# Changing a minibinder against a DPANN nucleotidyltransferase domain-containing protein

The target is a nucleotidyltransferase domain-containing protein from the DPANN group.

Target sequence: MKITKSKQLVAYASAFVSFVLQKIDIEDIILFGSVARGEATEKSDIDIFFNVKRNEKEVKGIIKEELEKFYKSLIYETWTLKGIKNNISVEVGDLNKWKLKRSIISDGIVLYGKFKNLPEKTHGFTLFILRPIKNITKRNKIMRYLFGREEKEYKTEGIVKIFGGEKISTTTFLLPLEKTKEIEKILNKDKLDYSFFELWTDAF

Starting binder sequence: MRIEGVLFMSDAQKGDRLHFNVIIEKLEREILDRVLLKVVEVMEEVRRNGSPDNIPVIPPDSDESDDAIEIPIYVRLRR

In silico complex, binder last:
Amino acid sequence: MKITKSKQLVAYASAFVSFVLQKIDIEDIILFGSVARGEATEKSDIDIFFNVKRNEKEVKGIIKEELEKFYKSLIYETWTLKGIKNNISVEVGDLNKWKLKRSIISDGIVLYGKFKNLPEKTHGFTLFILRPIKNITKRNKIMRYLFGREEKEYKTEGIVKIFGGEKISTTTFLLPLEKTKEIEKILNKDKLDYSFFELWTDAF
Amino acid sequence: MRIEGVLFMSDAQKGDRLHFNVIIEKLEREILDRVLLKVVEVMEEVRRNGSPDNIPVIPPDSDESDDAIEIPIYVRLRR
């Protein structure tokens, strides 16, 4: 199926983007052209637009050097063994002044972006990860407090659900972003080991 | 479920933000939970290694899907 081939090519393009990102400071990197439209073939170029505001010539030079290194890398070799060796075509410039701006924005797939403003349709969450709790009695107490319990004809809602969140696994739960500090206070009071990150998506 | 092996680097404060474009076969709660657990796995690897260079960018599974849903997920690494 052509859509499966195009998605493989998105991953291939992203491998190159990951390869180059540590060498450049850039606004956005956008995949466009036939791959982005789901129309790619084995001979299609991988069209990547690097959106820069300044120093386009210098940045383009760096990207071209990294592209040559990428073609010699073990990562590239792994892709070629899987039958993917498409030519990567690099465009560098200011997207606001670009002749094909509408095509890139309409059909493009964002591979990387500094998001100054989150997309309007996304909602913010915090995803918490609990580290192991050695004391079984403490662990059971914390699990009941966070997630509640359901026994026979008795049910108690946990604080995660009361705050509008969701349990993902026994060690992982999601909260509305604004509840982050309240949960941190609770976890810190019991000296629990945890980490978290913030996430935004339109899937919920 | 199929997750594209794609990791987007973030550069807000030099590497603390990531954009994932996740490809799934249908929008169900159980699939979304598995996607979030995979995001956790990737973010924990980034936290441990300080860089996504050790996170493999792999082709999608060979399983076929005629209908795919793209889900953008924006992540900011916190401590």

All structures and binding outcomes here are computed rather than measured.

## Candidate 1: E64I

The binder's E64 sits in a loop and has no stable contact with the target. If you make E64I in this binder, predicted binding goes up.

The isoleucine rests against the target's K7 and Q8, probably using the nonpolar stretches of their side chains. The binder's S10 and D11 also gain hydrogen bonds to the same target helix. This candidate replaces the start as the running best.

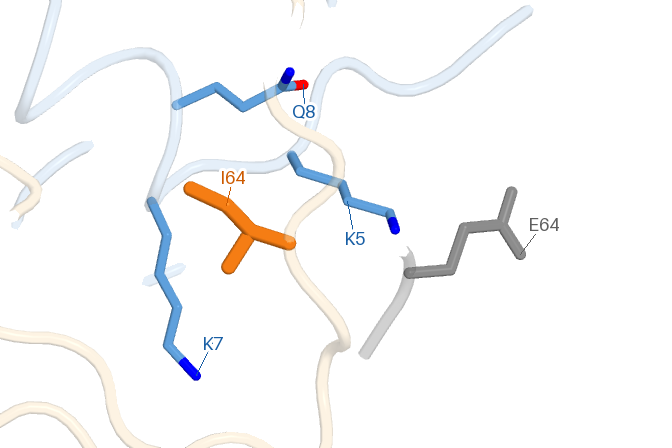
E64I near target K5, K7 and Q8, with the old binder laid onto the new pose, the old side chain gray, the new one orange and target residues blue. Dashes in these pictures mark polar contacts in a single prediction; the text goes by what most predictions agree on, which may be fewer bonds.

## Candidate 2: S62L

In the same binder loop, S62 only grazes the target's Q8. After S62L, the predicted affinity is lower, so serine stays.

Leucine merely brushes the target's I3, and the binder's Q13 and K14 lose hydrogen bonds. The larger, greasy side chain seems to find nowhere to bury itself.

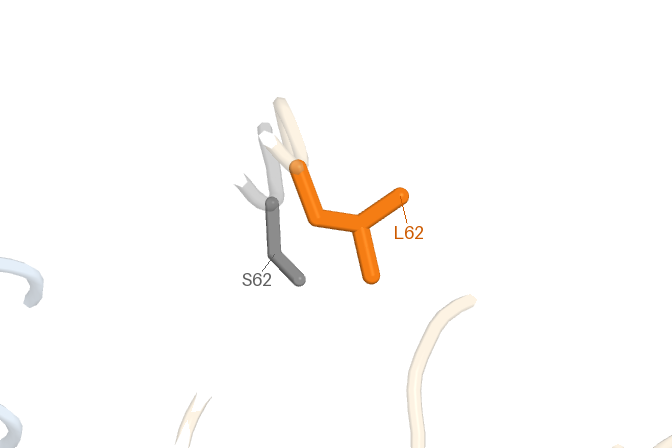
S62L, with no target residue close enough to draw.

## Candidate 3: N21L+S65W+I73S

The binder's N21, on the second strand, lightly touches target residues I109 to L111, and its loop residue S65 skims the target's K7. On the third strand, I73 lies against the target's L199. This variant, set against the running best, is predicted to be a far weaker binder and is dropped.

It cannot be placed reliably on the target, so there are no new contacts to interpret. Losing the nonpolar contact at binder position 73 may contribute, but no single change can be blamed.

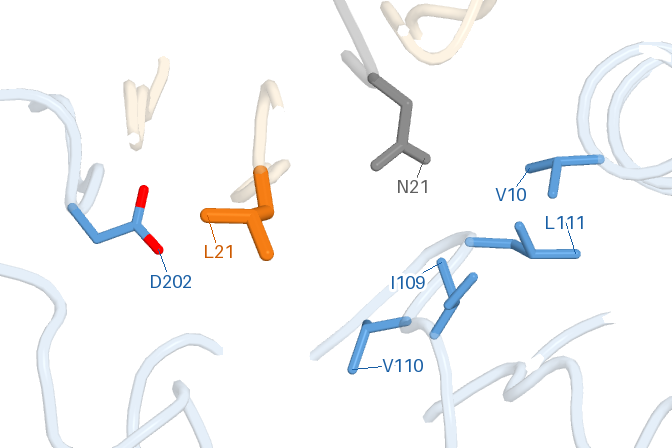
N21L laid onto the earlier design's pose, with target V10, I109, V110, L111 and D202.

## Candidate 4: R29Y

On the binder's helix, R29 leans on the target's F204. Make R29Y, and modelled binding goes down, so arginine stays.

Two aromatic rings might look like natural partners, but the tyrosine finds no lasting contact. The pose shifts and brings the binder's D33 near the target's E166, where like charges may repel.

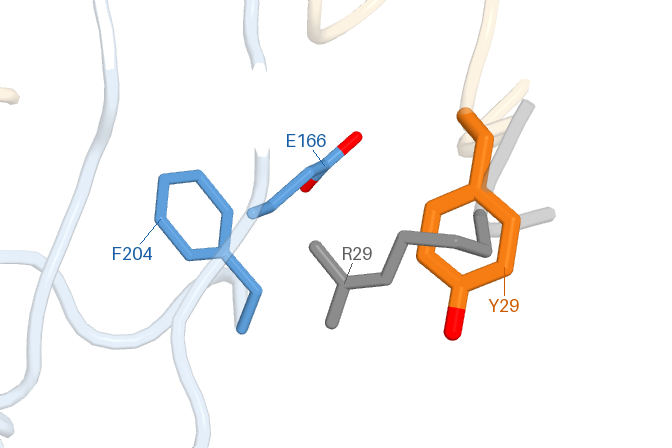
R29Y with target E166 and F204.

## Candidate 5: D33K

One turn along the binder's helix, D33 touches the target's I168. After D33K, the computed affinity is higher.

Lysine keeps that contact and adds a salt bridge to the target's E166. It likely suits this spot because its carbon chain can cover a nonpolar neighbor while its positive tip reaches an acid. D33K joins E64I in the running best.

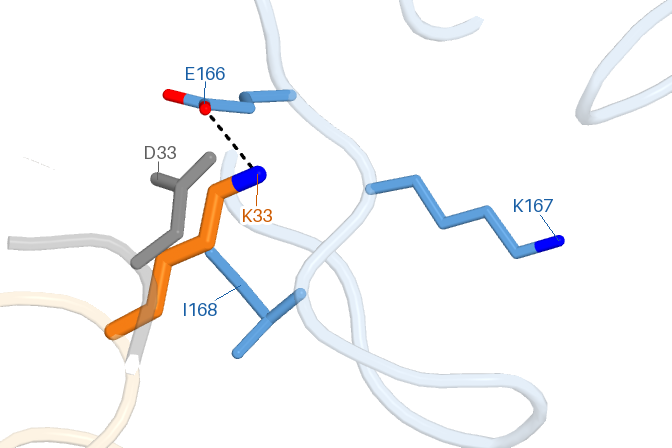
D33K with target E166, K167 and I168.

## Candidate 6: I58M

The binder's loop residue I58 makes only glancing contact with the target's W79. The I58M variant is predicted to bind about as well as the running best.

Methionine finds no steady partner, and small gains and losses appear elsewhere. This side chain probably contributes little, and the change is not kept.

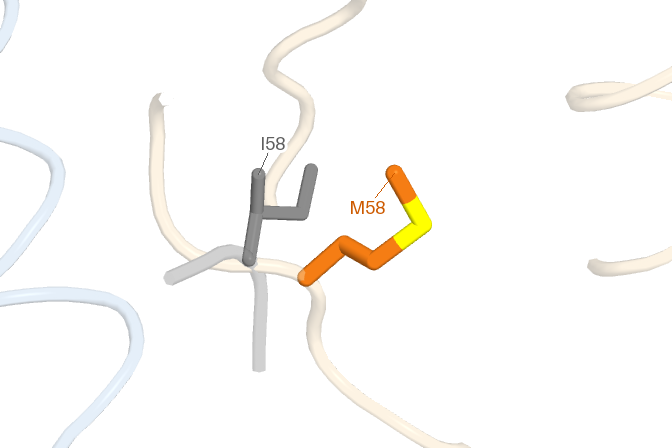
I58M, with the old binder laid onto the new pose and no target residue near enough to draw.

## Candidate 7: I64Q

The binder's I64 sits against the target's K7 and Q8. If you make I64Q, predicted binding falls, so isoleucine stays.

Glutamine loses those contacts and the pose shifts. Since neutral glutamine fares poorly too, isoleucine's advantage over the original glutamate probably comes from nonpolar packing, beyond simply removing a charge.

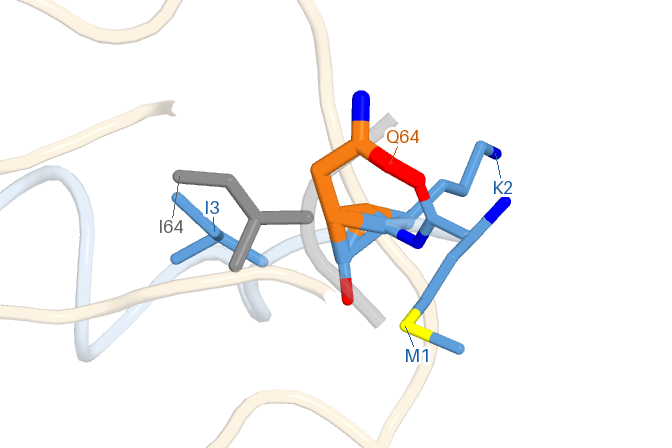
I64Q near target M1, K2 and I3, with the old binder laid onto the new pose.

## Candidate 8: L27W+L37H+E44Q

The binder's loop residue L27 grazes the target's A203. On the binder's helix, L37 meets target I168 and E44 hydrogen-bonds to target S195. After these changes, the predicted affinity is far lower, and none is kept.

Tryptophan reaches target F204, histidine hydrogen-bonds to the backbone of target I168, and glutamine just brushes target I129. Meanwhile, the binder's K33 loses its salt bridge. That loss, or a polar ring on a nonpolar patch, could matter, but the effects cannot be separated.

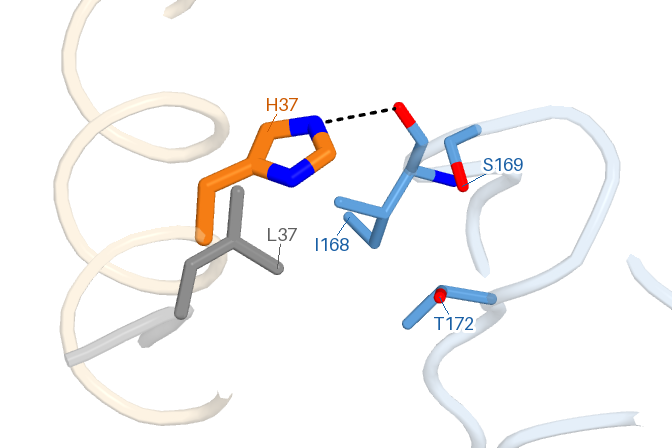
L37H with target I168, S169 and T172.

## Candidate 9: D11Y+L32I

On the binder's first strand, D11 makes a backbone hydrogen bond to target Y112 but sits near another acid, target D25. On the helix, L32 contacts target A203 and F204. The D11Y+L32I variant, set against the running best, is a stronger predicted binder, and both changes carry forward.

Tyrosine only skims target S18, isoleucine keeps just the F204 contact, and the binder's K14 gains hydrogen bonds to the target backbone at L21 and I24. Relief of charge repulsion is a plausible reason, though this pair alone cannot show it.

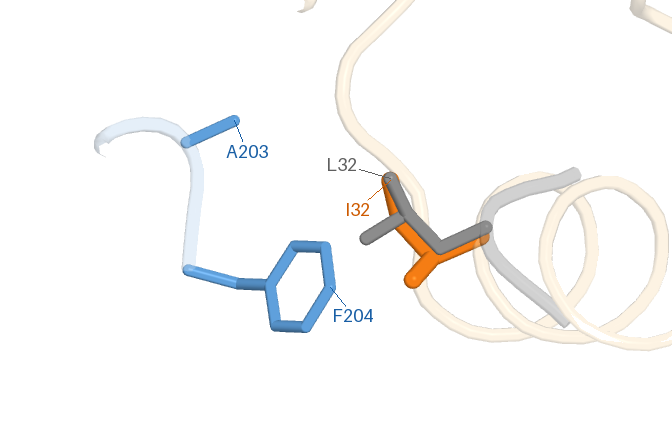
L32I with target A203 and F204.

## Candidate 10: L36W+V75H

The binder's helix residue L36 nestles against target I168 and F204, while V75, on its third strand, meets target F197. If you make L36W+V75H, modelled binding drops sharply, so neither is kept.

Tryptophan spreads across target I168, L174, L199 and T201, and histidine hydrogen-bonds to the backbone of target E198. But the binder's V39 and V40 lose touch with target F197, suggesting that the added bulk props the helix away.

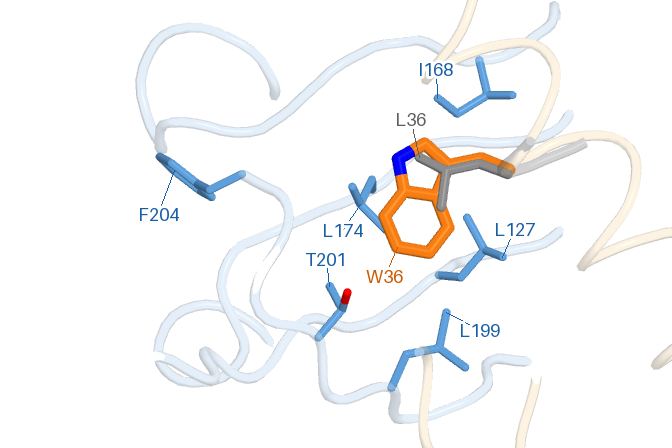
L36W with target L127, I168, L174, L199, T201 and F204.

## Candidate 11: I32L

The binder's I32 touches the target's F204, and this change restores the original leucine. After I32L, the expected affinity is about the same, and the running best is unchanged.

Leucine meets the same ring, so either shape seems to serve. That points to D11Y as the source of the gain in candidate 9.

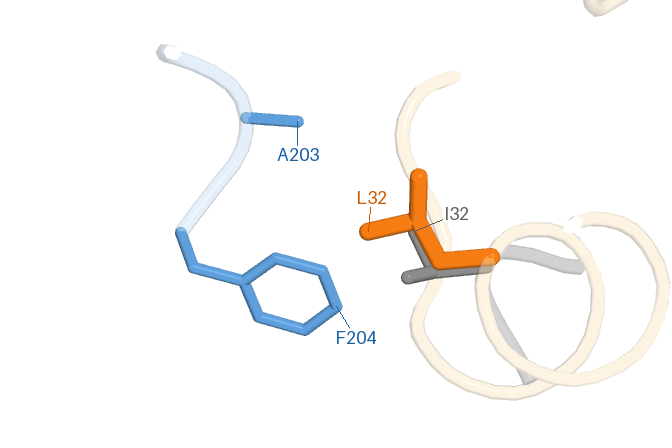
I32L with target A203 and F204.

## Candidate 12: D53Q+V57I+I73Y

In the binder's long loop, D53 has no stable partner, while V57 touches target A15 and makes a backbone hydrogen bond to target W79. Strand residue I73 rests on target L199. Set against the running best, this variant is predicted to be a roughly equivalent binder and is not adopted.

Glutamine stays unengaged, isoleucine only grazes target A15, and tyrosine covers target L199 and T201. Binder position 73 appears to have room for a ring, although gains and losses may be cancelling.

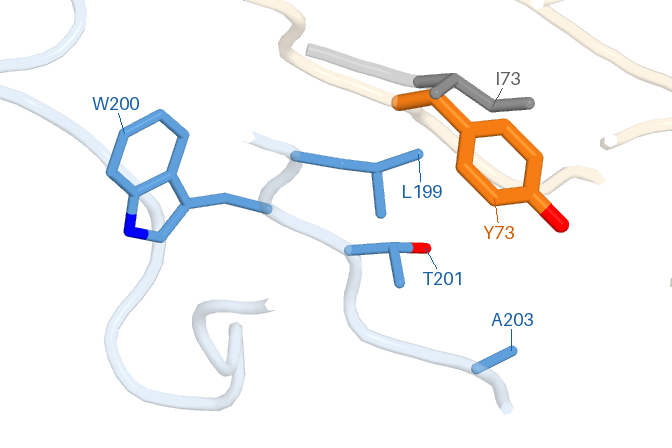
I73Y with target L199, W200, T201 and A203.

## Candidate 13: Y11V+L27R+I32L

The binder's Y11 and L27 lightly touch target S18 and A203, respectively, and its I32 lies against target F204. If you make all three changes, predicted binding goes up, giving a new running best.

Valine and leucine keep much the same contacts, while arginine adds a hydrogen bond to the backbone of target A203. Since I32L made little difference alone, the gain likely comes from one or both of the others, perhaps through that bond.

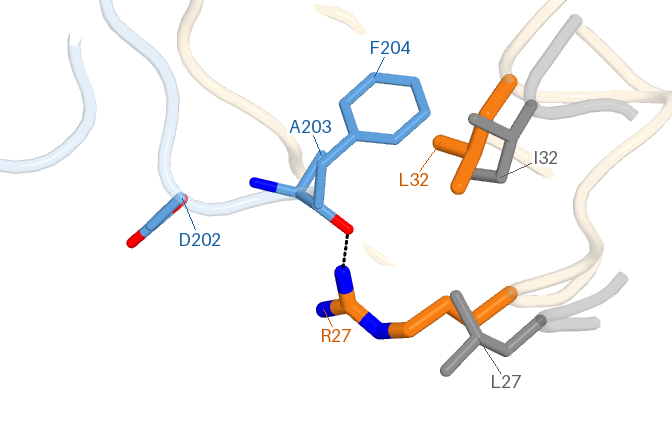
I32L and L27R with target D202, A203 and F204.

## Candidate 14: P72D

On the binder's third strand, P72 presses against target F115 and makes a backbone hydrogen bond to target T201. After P72D, the computed affinity is much lower, so proline stays.

Aspartate keeps that bond and adds one to target D202, but it loses the aromatic contact and puts its charge beside that same acid. Repulsion and lost packing probably outweigh the extra bond.

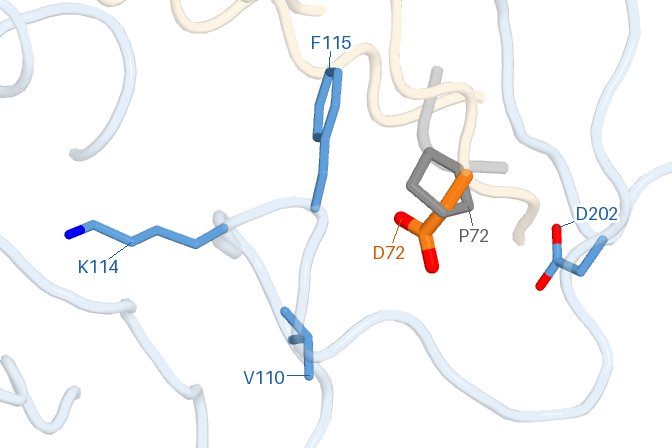
P72D with target V110, K114, F115 and D202.

## Candidate 15: H19F

On the binder's second strand, H19 hydrogen-bonds to the backbone of target L111 and touches target Y112. The H19F variant is a weaker predicted binder than the running best and is set aside.

Phenylalanine contacts target V110, L111 and Y112, but its side chain cannot form the hydrogen bond. Histidine's polar nitrogen seems to be worth more here than wider nonpolar contact.

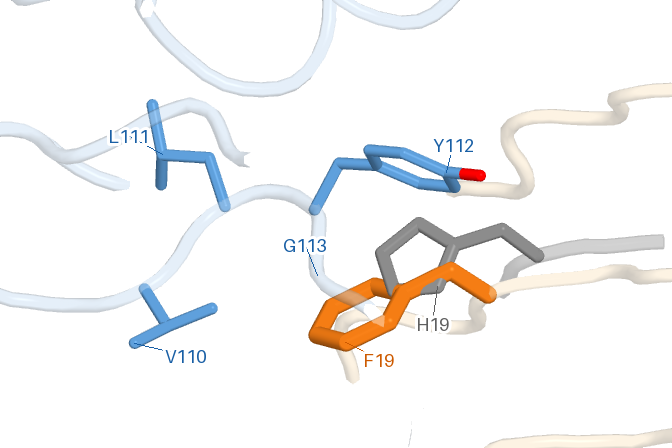
H19F with target V110, L111, Y112 and G113.

## Candidate 16: R47L

Near the end of the binder's helix, R47 sits close to another positive residue, the target's R131. Make R47L, and predicted binding goes down, so arginine stays.

Leucine removes the like-charge pairing but makes no steady contact, and the binder's distant R27 loses its hydrogen bond. The local contacts do not explain this result.

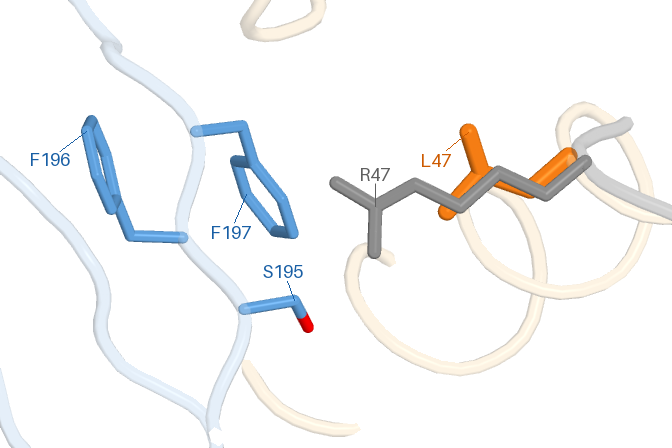
R47L with target S195, F196 and F197.

## D11V+L27R+D33K+E64I and what the target wants

The overall best is candidate 13, which differs from the start by these four changes and is predicted to bind far better.

Final sequence: MRIEGVLFMSVAQKGDRLHFNVIIEKREREILKRVLLKVVEVMEEVRRNGSPDNIPVIPPDSDISDDAIEIPIYVRLRR

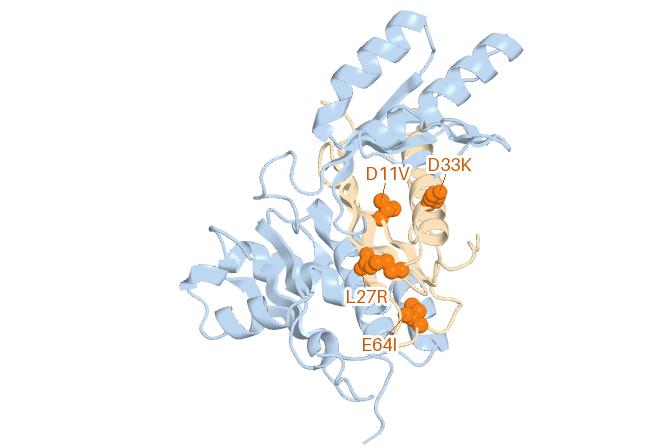
The whole final complex, with the target pale blue, the binder pale orange and side chains that differ from the start as orange spheres.

The predictions favor a binder helix with a nonpolar face of moderate size. Its L32, L36, L37, V40 and M43 cover a patch that includes target L127, I129, I168, F197 and F204, and isoleucine also serves at 32. Charged binder residues suit the rim: R29 and K33 pair with target E166, E44 pairs with target R131, and R27 reaches the backbone of target A203.

The binder's third strand pairs with target E198 and W200 through the backbones of R76 and Y74, with nonpolar support from its own P72, I73 and V75. Elsewhere in the binder, the predictions favor a hydrogen-bonding side chain at 19, a nonpolar one at 64 and probably an uncharged one at 11.

They argue against acids at binder positions 33 and 72, which lie near target acids, and against enlarging 36 and 75 together. They also disfavor trading the binder's R29, R47 or S62 for greasier side chains that find little to hold.